# Mutating a minibinder against a Trichocomaceae carbonic anhydrase

The binder covered a patch of carbonic anhydrase from Trichocomaceae formed by helices and their adjoining loops, where leucine, valine and isoleucine side chains lay among charged and polar ones. Every structure and binding effect described here was predicted by computation, and none was measured.

Target: MGQRLFSEYSVAPVPRNLIPSLDPSKPQVLWLGCCDSGYDETTTLDLFPDEMIVVRNIGNLALGTDLTWASAVQHAVDNLQVDHIIVCGHYGCGIIKTDPVVGIHFPWQKEVDSLLSTHQKELENLSVDDRNRYLVQVNVVKQMQLVRDLLEVIYPGEHRRIDIHGFLYDRVRDRADRILLNR

Starting binder, 66 residues: SFNFSLFYGGDDDDDDDKEQLFKATREVGKEIFKEFGLDPDDPSDQSLFRFLLMILYYILRELKNQ

Co-folded model of the target and the binder:
Amino acid sequence: MGQRLFSEYSVAPVPRNLIPSLDPSKPQVLWLGCCDSGYDETTTLDLFPDEMIVVRNIGNLALGTDLTWASAVQHAVDNLQVDHIIVCGHYGCGIIKTDPVVGIHFPWQKEVDSLLSTHQKELENLSVDDRNRYLVQVNVVKQMQLVRDLLEVIYPGEHRRIDIHGFLYDRVRDRADRILLNR
Amino acid sequence: SFNFSLFYGGDDDDDDDKEQLFKATREVGKEIFKEFGLDPDDPSDQSLFRFLLMILYYILRELKNQ
Repeated sequence: MGQRLFSEYSVAPVPRNLIPSLDPSKPQVLWLGCCDSGYDETTTLDLFPDEMIVVRNIGNLALGTDLTWASAVQHAVDNLQVDHIIVCGHYGCGIIKTDPVVGIHFPWQKEVDSLLSTHQKELENLSVDDRNRYLVQVNVVKQMQLVRDLLEVIYPGEHRRIDIHGFLYDRVRDRADRILLNR
Repeated sequence: SFNFSLFYGGDDDDDDDKEQLFKATREVGKEIFKEFGLDPDDPSDQSLFRFLLMILYYILRELKNQ
């Protein structure tokens, strides 16, 4: 079959208390957001700022070749022992979109091209507005999977609990939904 | 926790392919470390080894997809 990130998730609101505050001065969350968001979507969580380590990069892409992201992962896991990693995409992203980026062909463009290729059939059935929203969703799903895969590669057989969450920030509604992966 | 069964669905042949990719990544990383006289089991080298693995995973995944 070869299906289907689309068919294997649903979208639901982020509960206010999804991650309860524990110690206001101790990080428990590693957050990966998009540098293009222009809004502080980390306020989705009812946590003190010092409970989160926040990284923002092009398209919230969890690539191990991003040294800033790679450093944050090891620091958060080994030194801070965070319990949660969040990948947060945002609707209206200037990076994760179906229209090609004009000008220089950047290395991260391969990830966007891959998403477009993988989901071509689903995208063809959607309106223009819905295509970009769908692409943002499946990107978050893919990056959640990449986070899990990278952790398995560098910490094989670890029984440490790290929950991986995918969020979708909607600046028009000023709130986030989350990805619920089907088993 | 890494809940593979909840996160991944558990029914796809992709799990076997990914496990092979994880192992290949670690084996290539070990070979590179040996060539430079570094030891992946030495705690002082582990962070560098993990950086190498994250880069290698991307490269090997891209090569597999070609």

The binder met this surface with two helices and an N-terminal loop. Each step mutated the reference, meaning the best design so far, and was compared with it. Mutations were carried forward only when predicted binding improved.

## The nonpolar face of helix 2

Step 1 made F2L and Y57H, and predicted binding was reduced. In helix 2, Tyr57 had lain against the target's Leu146, Asp149, Leu150 and Val153 and hydrogen-bonded to Asp149. The smaller histidine reached only Val153. The binder's Arg26 gained a hydrogen bond to the Val153 backbone, which did not make up the difference. Since loop residue Phe2 had merely grazed the target's Ile164, losing the tyrosine was the likelier cause.

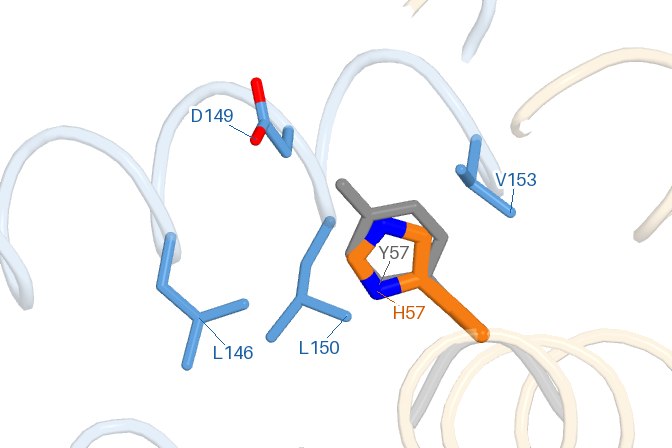
Y57H beside the target's Leu146, Asp149, Leu150 and Val153, with the old side chain gray, the new one orange and target residues blue. Dashes in these pictures mark polar contacts in a single prediction; the discussion ignores those that don't recur across predictions.

Step 2 paired S1W with M54L and was predicted to be severely damaging. The variant could not be placed reliably on the target. Ser1, at the tip of the loop, had made no lasting contact, whereas Met54 in helix 2 had nestled among the target's Gly64, Ala70, Gln74, Leu150 and Ile154. Leucine is also hydrophobic, but its branched shape may have fitted less well than the flexible methionine chain.

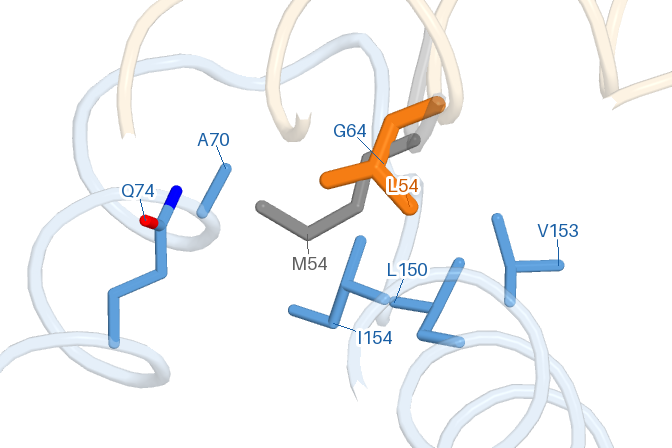
M54L among the target's Gly64, Ala70, Gln74, Leu150 and Ile154.

In step 3, M54D and Y58H had a strongly negative predicted effect, and the binding mode became uncertain. Aspartate put a short, charged side chain into the largely nonpolar site of Met54, where shedding its water would probably be costly. One turn along, histidine replaced a tyrosine that had rested on the target's Leu63 and Thr65. Either mutation could have contributed.

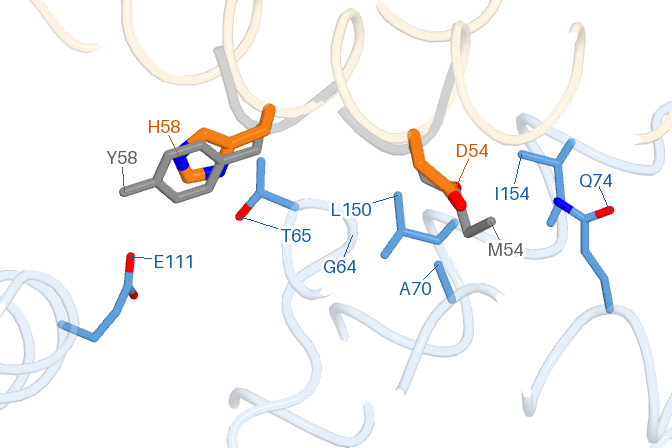
M54D and Y58H near the target's Gly64, Thr65, Ala70, Leu150 and Ile154.

Step 4 brought R26L and Y58W, and predicted binding was sharply reduced. Arg26 in helix 1 had touched the target's Pro156 and hydrogen-bonded to the Glu152 backbone, a bond that a leucine side chain cannot make. Tryptophan may also have been too bulky for the space beside Leu63 and Thr65. With no dependable model of the complex, the two explanations could not be separated.

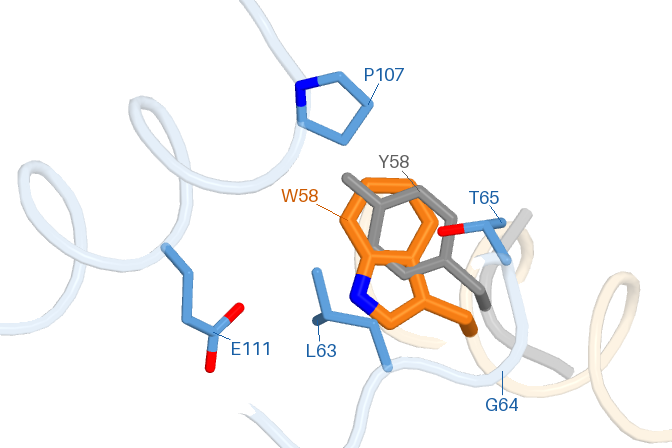
Y58W beside the target's Leu63, Gly64 and Thr65.

For Y8Q and L53Y in step 5, the predicted effect was again very negative, with no clear placement on the target. Tyr8 in the loop had only brushed the target's Arg148, while Leu53 in helix 2 had packed against Val153 and Ile154. A large ring with a polar tip may have crowded that aliphatic contact, though a role for Tyr8 was not excluded.

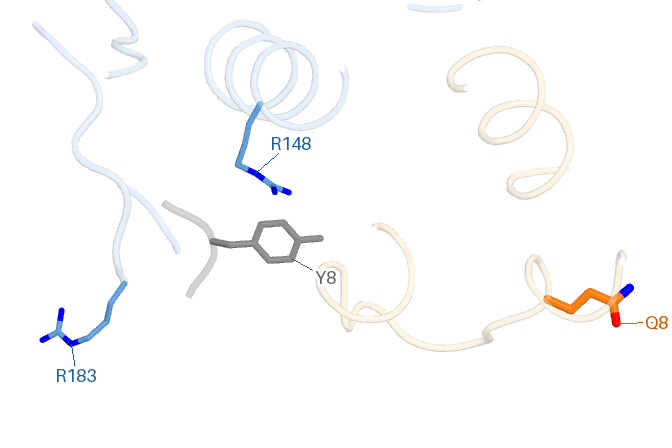
Y8Q near the target's Arg148 and Arg183, with the variant laid onto the reference's pose.

Step 6 introduced F2I and Y58V, which together were predicted to be advantageous. Valine kept the tyrosine's contacts with the target's Leu63 and Thr65 using a much smaller side chain. Position 2 traded a faint contact with Ile164 for an equally faint one with Arg160. The binder shifted, and its Arg26 lost the hydrogen bond to Glu152. A compact residue at 58 may have let helix 2 settle better, although the contacts alone did not explain the gain. This design became the reference.

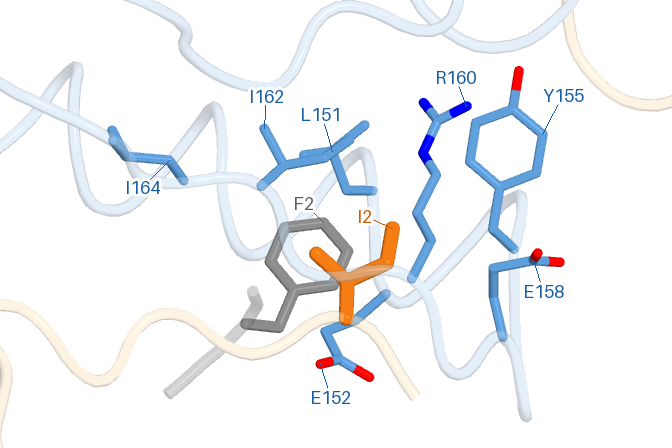
F2I near the target's Arg160, Ile162 and Ile164.

Step 7 made L6E and V58E, and predicted binding was reduced. Glu58 retained the target's Leu63 and Thr65 and also reached Gly64 and Leu146, but this set a carboxylate among leucines, probably an unfavorable exchange. The binder's Ile55 lost its contact with Thr65. In the loop, Glu6 skimmed the target's Leu181 and Arg183 where leucine had made no regular contact, and the binder's Phe7 picked up Met144. The broader contact did not bring a better prediction.

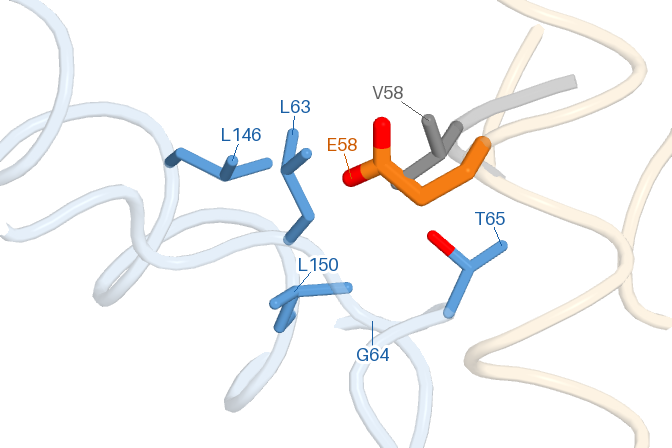
V58E beside the target's Leu63, Gly64, Thr65 and Leu146.

## The polar side chains of helix 2

Y57R and R61K, in step 8, were predicted to be highly damaging and left the binder without a well-defined position. Arginine might in principle pair with the target's Asp149, but it lacks the aromatic ring that had covered Leu146, Leu150 and Val153. Arg61 had formed a salt bridge with the target's Glu111, close to the like-charged Lys142, and lysine preserved that charge. As in step 1, suspicion fell mainly on the loss of Tyr57.

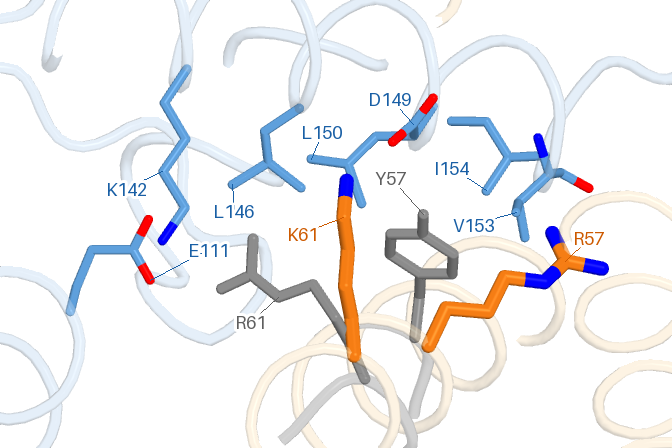
Y57R and R61K near the target's Glu111, Lys142, Leu146, Asp149 and Leu150, with the variant laid onto the reference's pose.

Step 9 combined Y8K with R50W, and predicted binding was greatly reduced, with no trustworthy arrangement of the two proteins. Arg50 had packed along the target's Gln74, Ile154 and Tyr155, formed a salt bridge with Asp78 and hydrogen-bonded to the Ile154 backbone. Tryptophan offered bulk without the charge. Meanwhile, lysine placed a positive charge where the binder's Tyr8 had leaned on the target's Arg148, so both mutations were plausible liabilities.

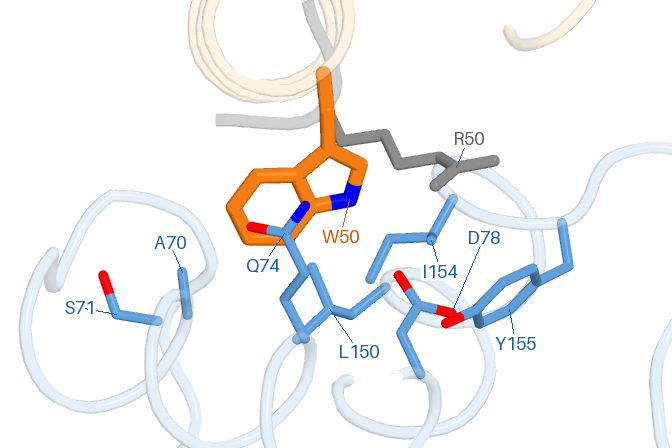
R50W beside the target's Gln74, Asp78, Ile154 and Tyr155.

## The N-terminal loop and the helices beside it

The predicted effect of F4E and L53M in step 10 was negative. Phe4 had rested on the target's Arg148, but glutamate made no persistent contact, despite its complementary charge. Met53 touched the same Val153 and Ile154 as leucine had, and the binder moved. These contacts did not reveal which mutation was responsible.

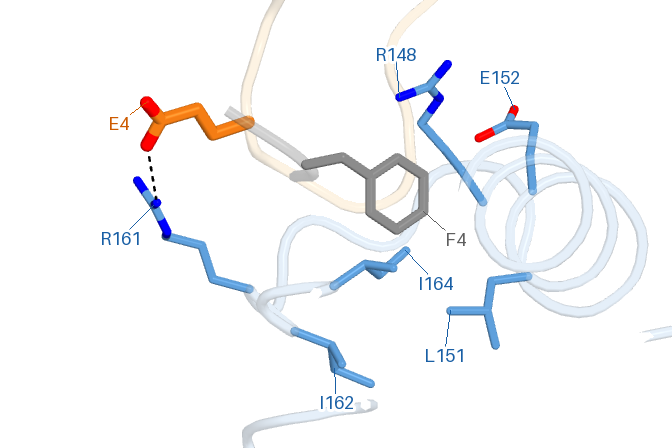
F4E near the target's Arg148, Glu152 and Arg161.

Step 11, L6A with F22M, was predicted to be tolerated, and the reference stayed as it was. Neither leucine nor alanine at loop position 6 held on to the target. In helix 1, methionine covered the target's Asp149, Glu152 and Val153 just as Phe22 had, suggesting that a sizeable nonpolar side chain sufficed there without being aromatic.

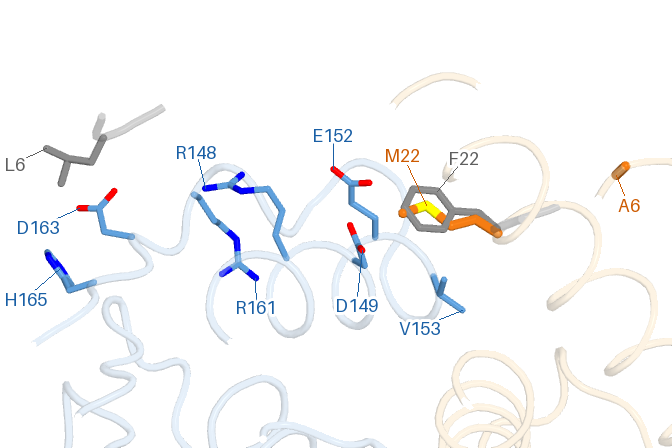
F22M and L6A, with the target's Arg148, Asp149, Glu152 and Val153.

With I2F and F4L in step 12, predicted binding was essentially unchanged, so neither was kept. The binder shifted, and both loop positions let go of the target, giving up the light touch on Arg160 and the packing on Arg148. Those contacts therefore seemed dispensable. Because Phe2 returned at no evident net cost, Y58V looked the more probable source of the gain in step 6.

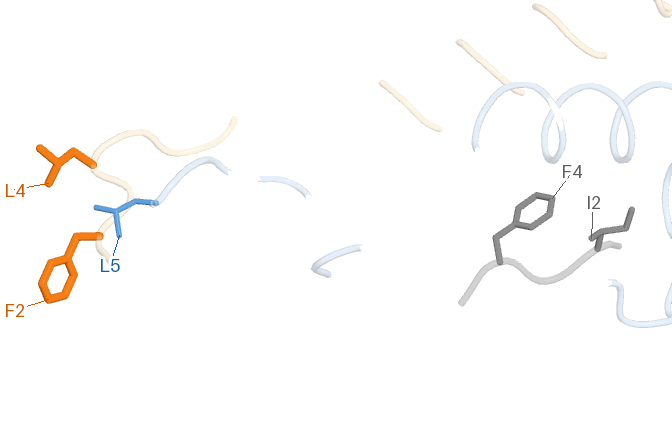
I2F and F4L with the target's Leu5, the old binder laid onto the new pose.

Step 13 made S5E and R50S, and the predicted effect was strongly negative. Ser5 had been free of the target, and Glu5 gained packing and a salt bridge with Arg161. Ser50, however, kept only a contact with the target's Ile154, giving up Gln74, Tyr155, the Asp78 salt bridge and the backbone hydrogen bond. A new ion pair on the loop apparently could not replace the one anchoring helix 2.

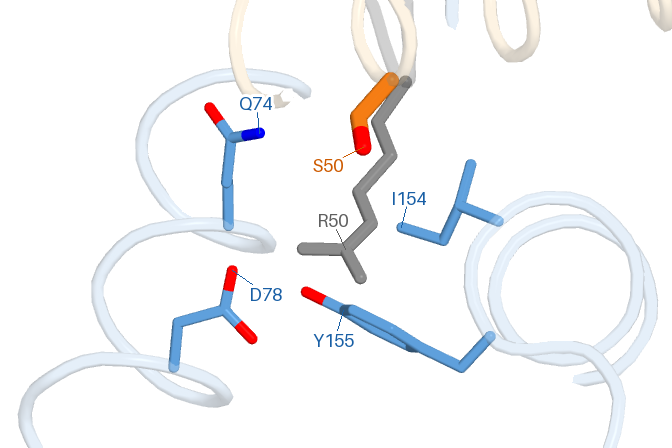
R50S beside the target's Gln74, Asp78, Ile154 and Tyr155.

## The middle of helix 2 and the face of helix 1

Step 14 made F51I and I55M, and predicted binding was improved. Phe51 had spread across the target's Leu67, Ala70, Ser71 and Gln74, whereas isoleucine touched only the nonpolar Leu67 and Ala70. Met55 kept the contact that isoleucine had made with Thr65. The binder shifted, and its Met54 left the target's Gly64. As in step 6, an aromatic ring had given way to a smaller aliphatic group, perhaps easing the fit, but neither mutation was tested alone. Both entered the new reference.

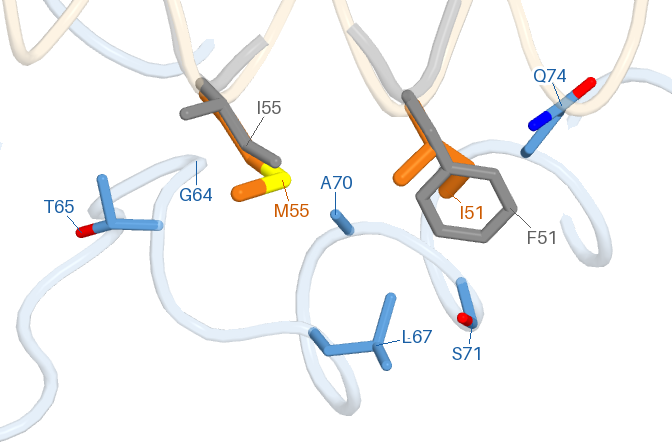
F51I and I55M against the target's Thr65, Leu67, Ala70, Ser71 and Gln74.

D14P and R50K, in step 15, were predicted to be tolerated, and the reference was retained. Position 14 in helix 1 stayed clear of the target with either residue. Lys50 preserved the Asp78 salt bridge and the packing on Gln74, Ile154 and Tyr155, though not the hydrogen bond to Ile154. As the binder shifted, its Ser47 lost a backbone hydrogen bond to Gln74, Ile51 left Leu67, and Arg26 came to rest on Pro156. A long, positive side chain seemed to be what mattered at position 50.

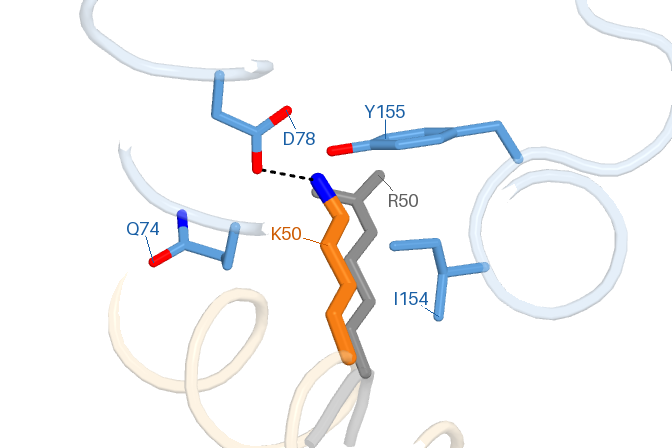
R50K beside the target's Gln74, Asp78, Ile154 and Tyr155.

Step 16 joined R50N with M54Y and was predicted to be very damaging, yielding no reliable complex. Asparagine, short and neutral, could not supply the salt bridge to the target's Asp78. Tyrosine brought a rigid ring to the site where Met54 now lay among Ala70, Val73, Leu150 and Ile154, and may simply not have fitted.

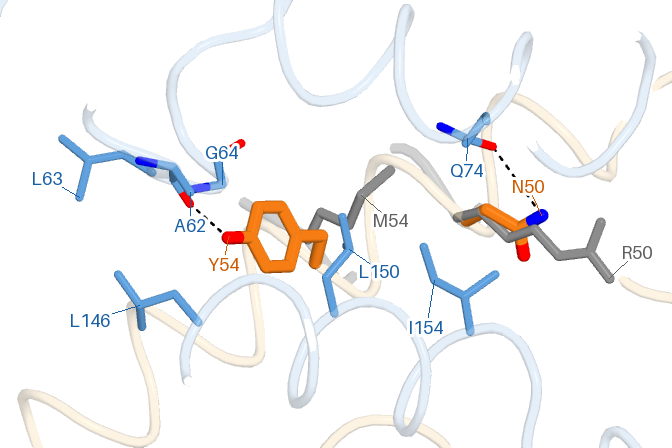
M54Y and R50N near the target's Gln74, Leu146, Leu150 and Ile154.

After K18S and M54I in step 17, predicted binding was much reduced and the binder's placement was unresolved. Lys18 in helix 1 had packed against the target's Asp149 and formed a salt bridge with it, which serine cannot do. Isoleucine at 54 stayed hydrophobic but branched close to the backbone, and may have lacked the reach and flexibility of methionine.

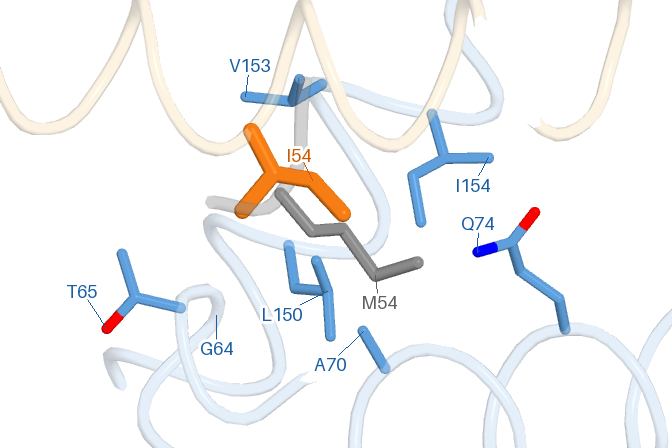
M54I among the target's Ala70, Gln74, Leu150 and Ile154.

Step 18 made K18H and R26D, with a large negative predicted effect and no convincing binding mode. Histidine, shorter and mostly neutral, was a poor substitute for lysine opposite the target's Asp149. Aspartate could not donate the hydrogen bond that Arg26 now made to the Val153 backbone. Together the mutations also made helix 1 more negative near the target's Asp149 and Glu152, which probably added repulsion.

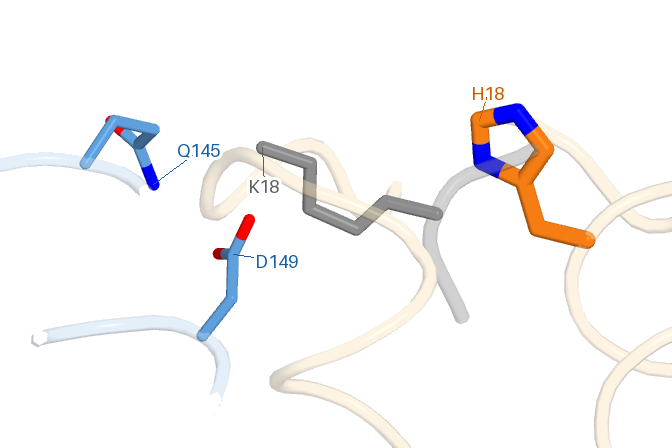
K18H near the target's Gln145 and Asp149, with the variant laid onto the reference's pose.

## The interface as a whole

The best design was the reference from step 14, carrying F2I, F51I, I55M and Y58V. Its predicted binding was improved over the start, and its interface was modelled with confidence.

Best design: SINFSLFYGGDDDDDDDKEQLFKATREVGKEIFKEFGLDPDDPSDQSLFRILLMMLYVILRELKNQ

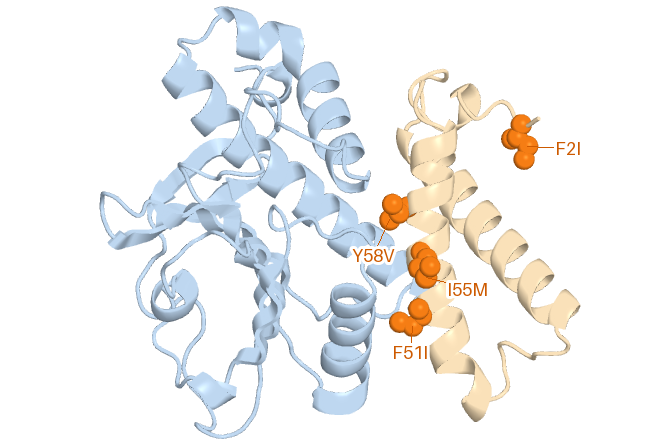
The whole final complex, with the target pale blue, the binder pale orange and the side chains that differ from the start as orange spheres.

Because mutations came in pairs, the preferences at single positions remained inferences. The predictions favored a nonpolar core on helix 2. Met54 filled the site among the target's Ala70, Val73, Leu150 and Ile154, and every variant replacing it fared far worse. Beside it, Leu53 covered Val153 and Ile154, while Tyr57 combined packing on Leu146, Leu150 and Val153 with a hydrogen bond to Asp149. Toward the target's Leu63, Thr65, Leu67 and Ala70, aliphatic side chains were favored: Ile51, Met55 and Val58.

Around that core, the predictions favored long, positive side chains. Arginine or lysine at 50 paired with the target's Asp78, Lys18 with Asp149 and Arg61 with Glu111, while Arg26 hydrogen-bonded to the target backbone. Position 22 accepted phenylalanine or methionine, and new contacts from the N-terminal loop brought no evident benefit.

The predictions argued against acidic residues at 54 or 58, added bulk at 53, 54 or 58, branched replacements for Met54, loss of the tyrosine at 57, and removal of the positive charge at 18, 26 or 50.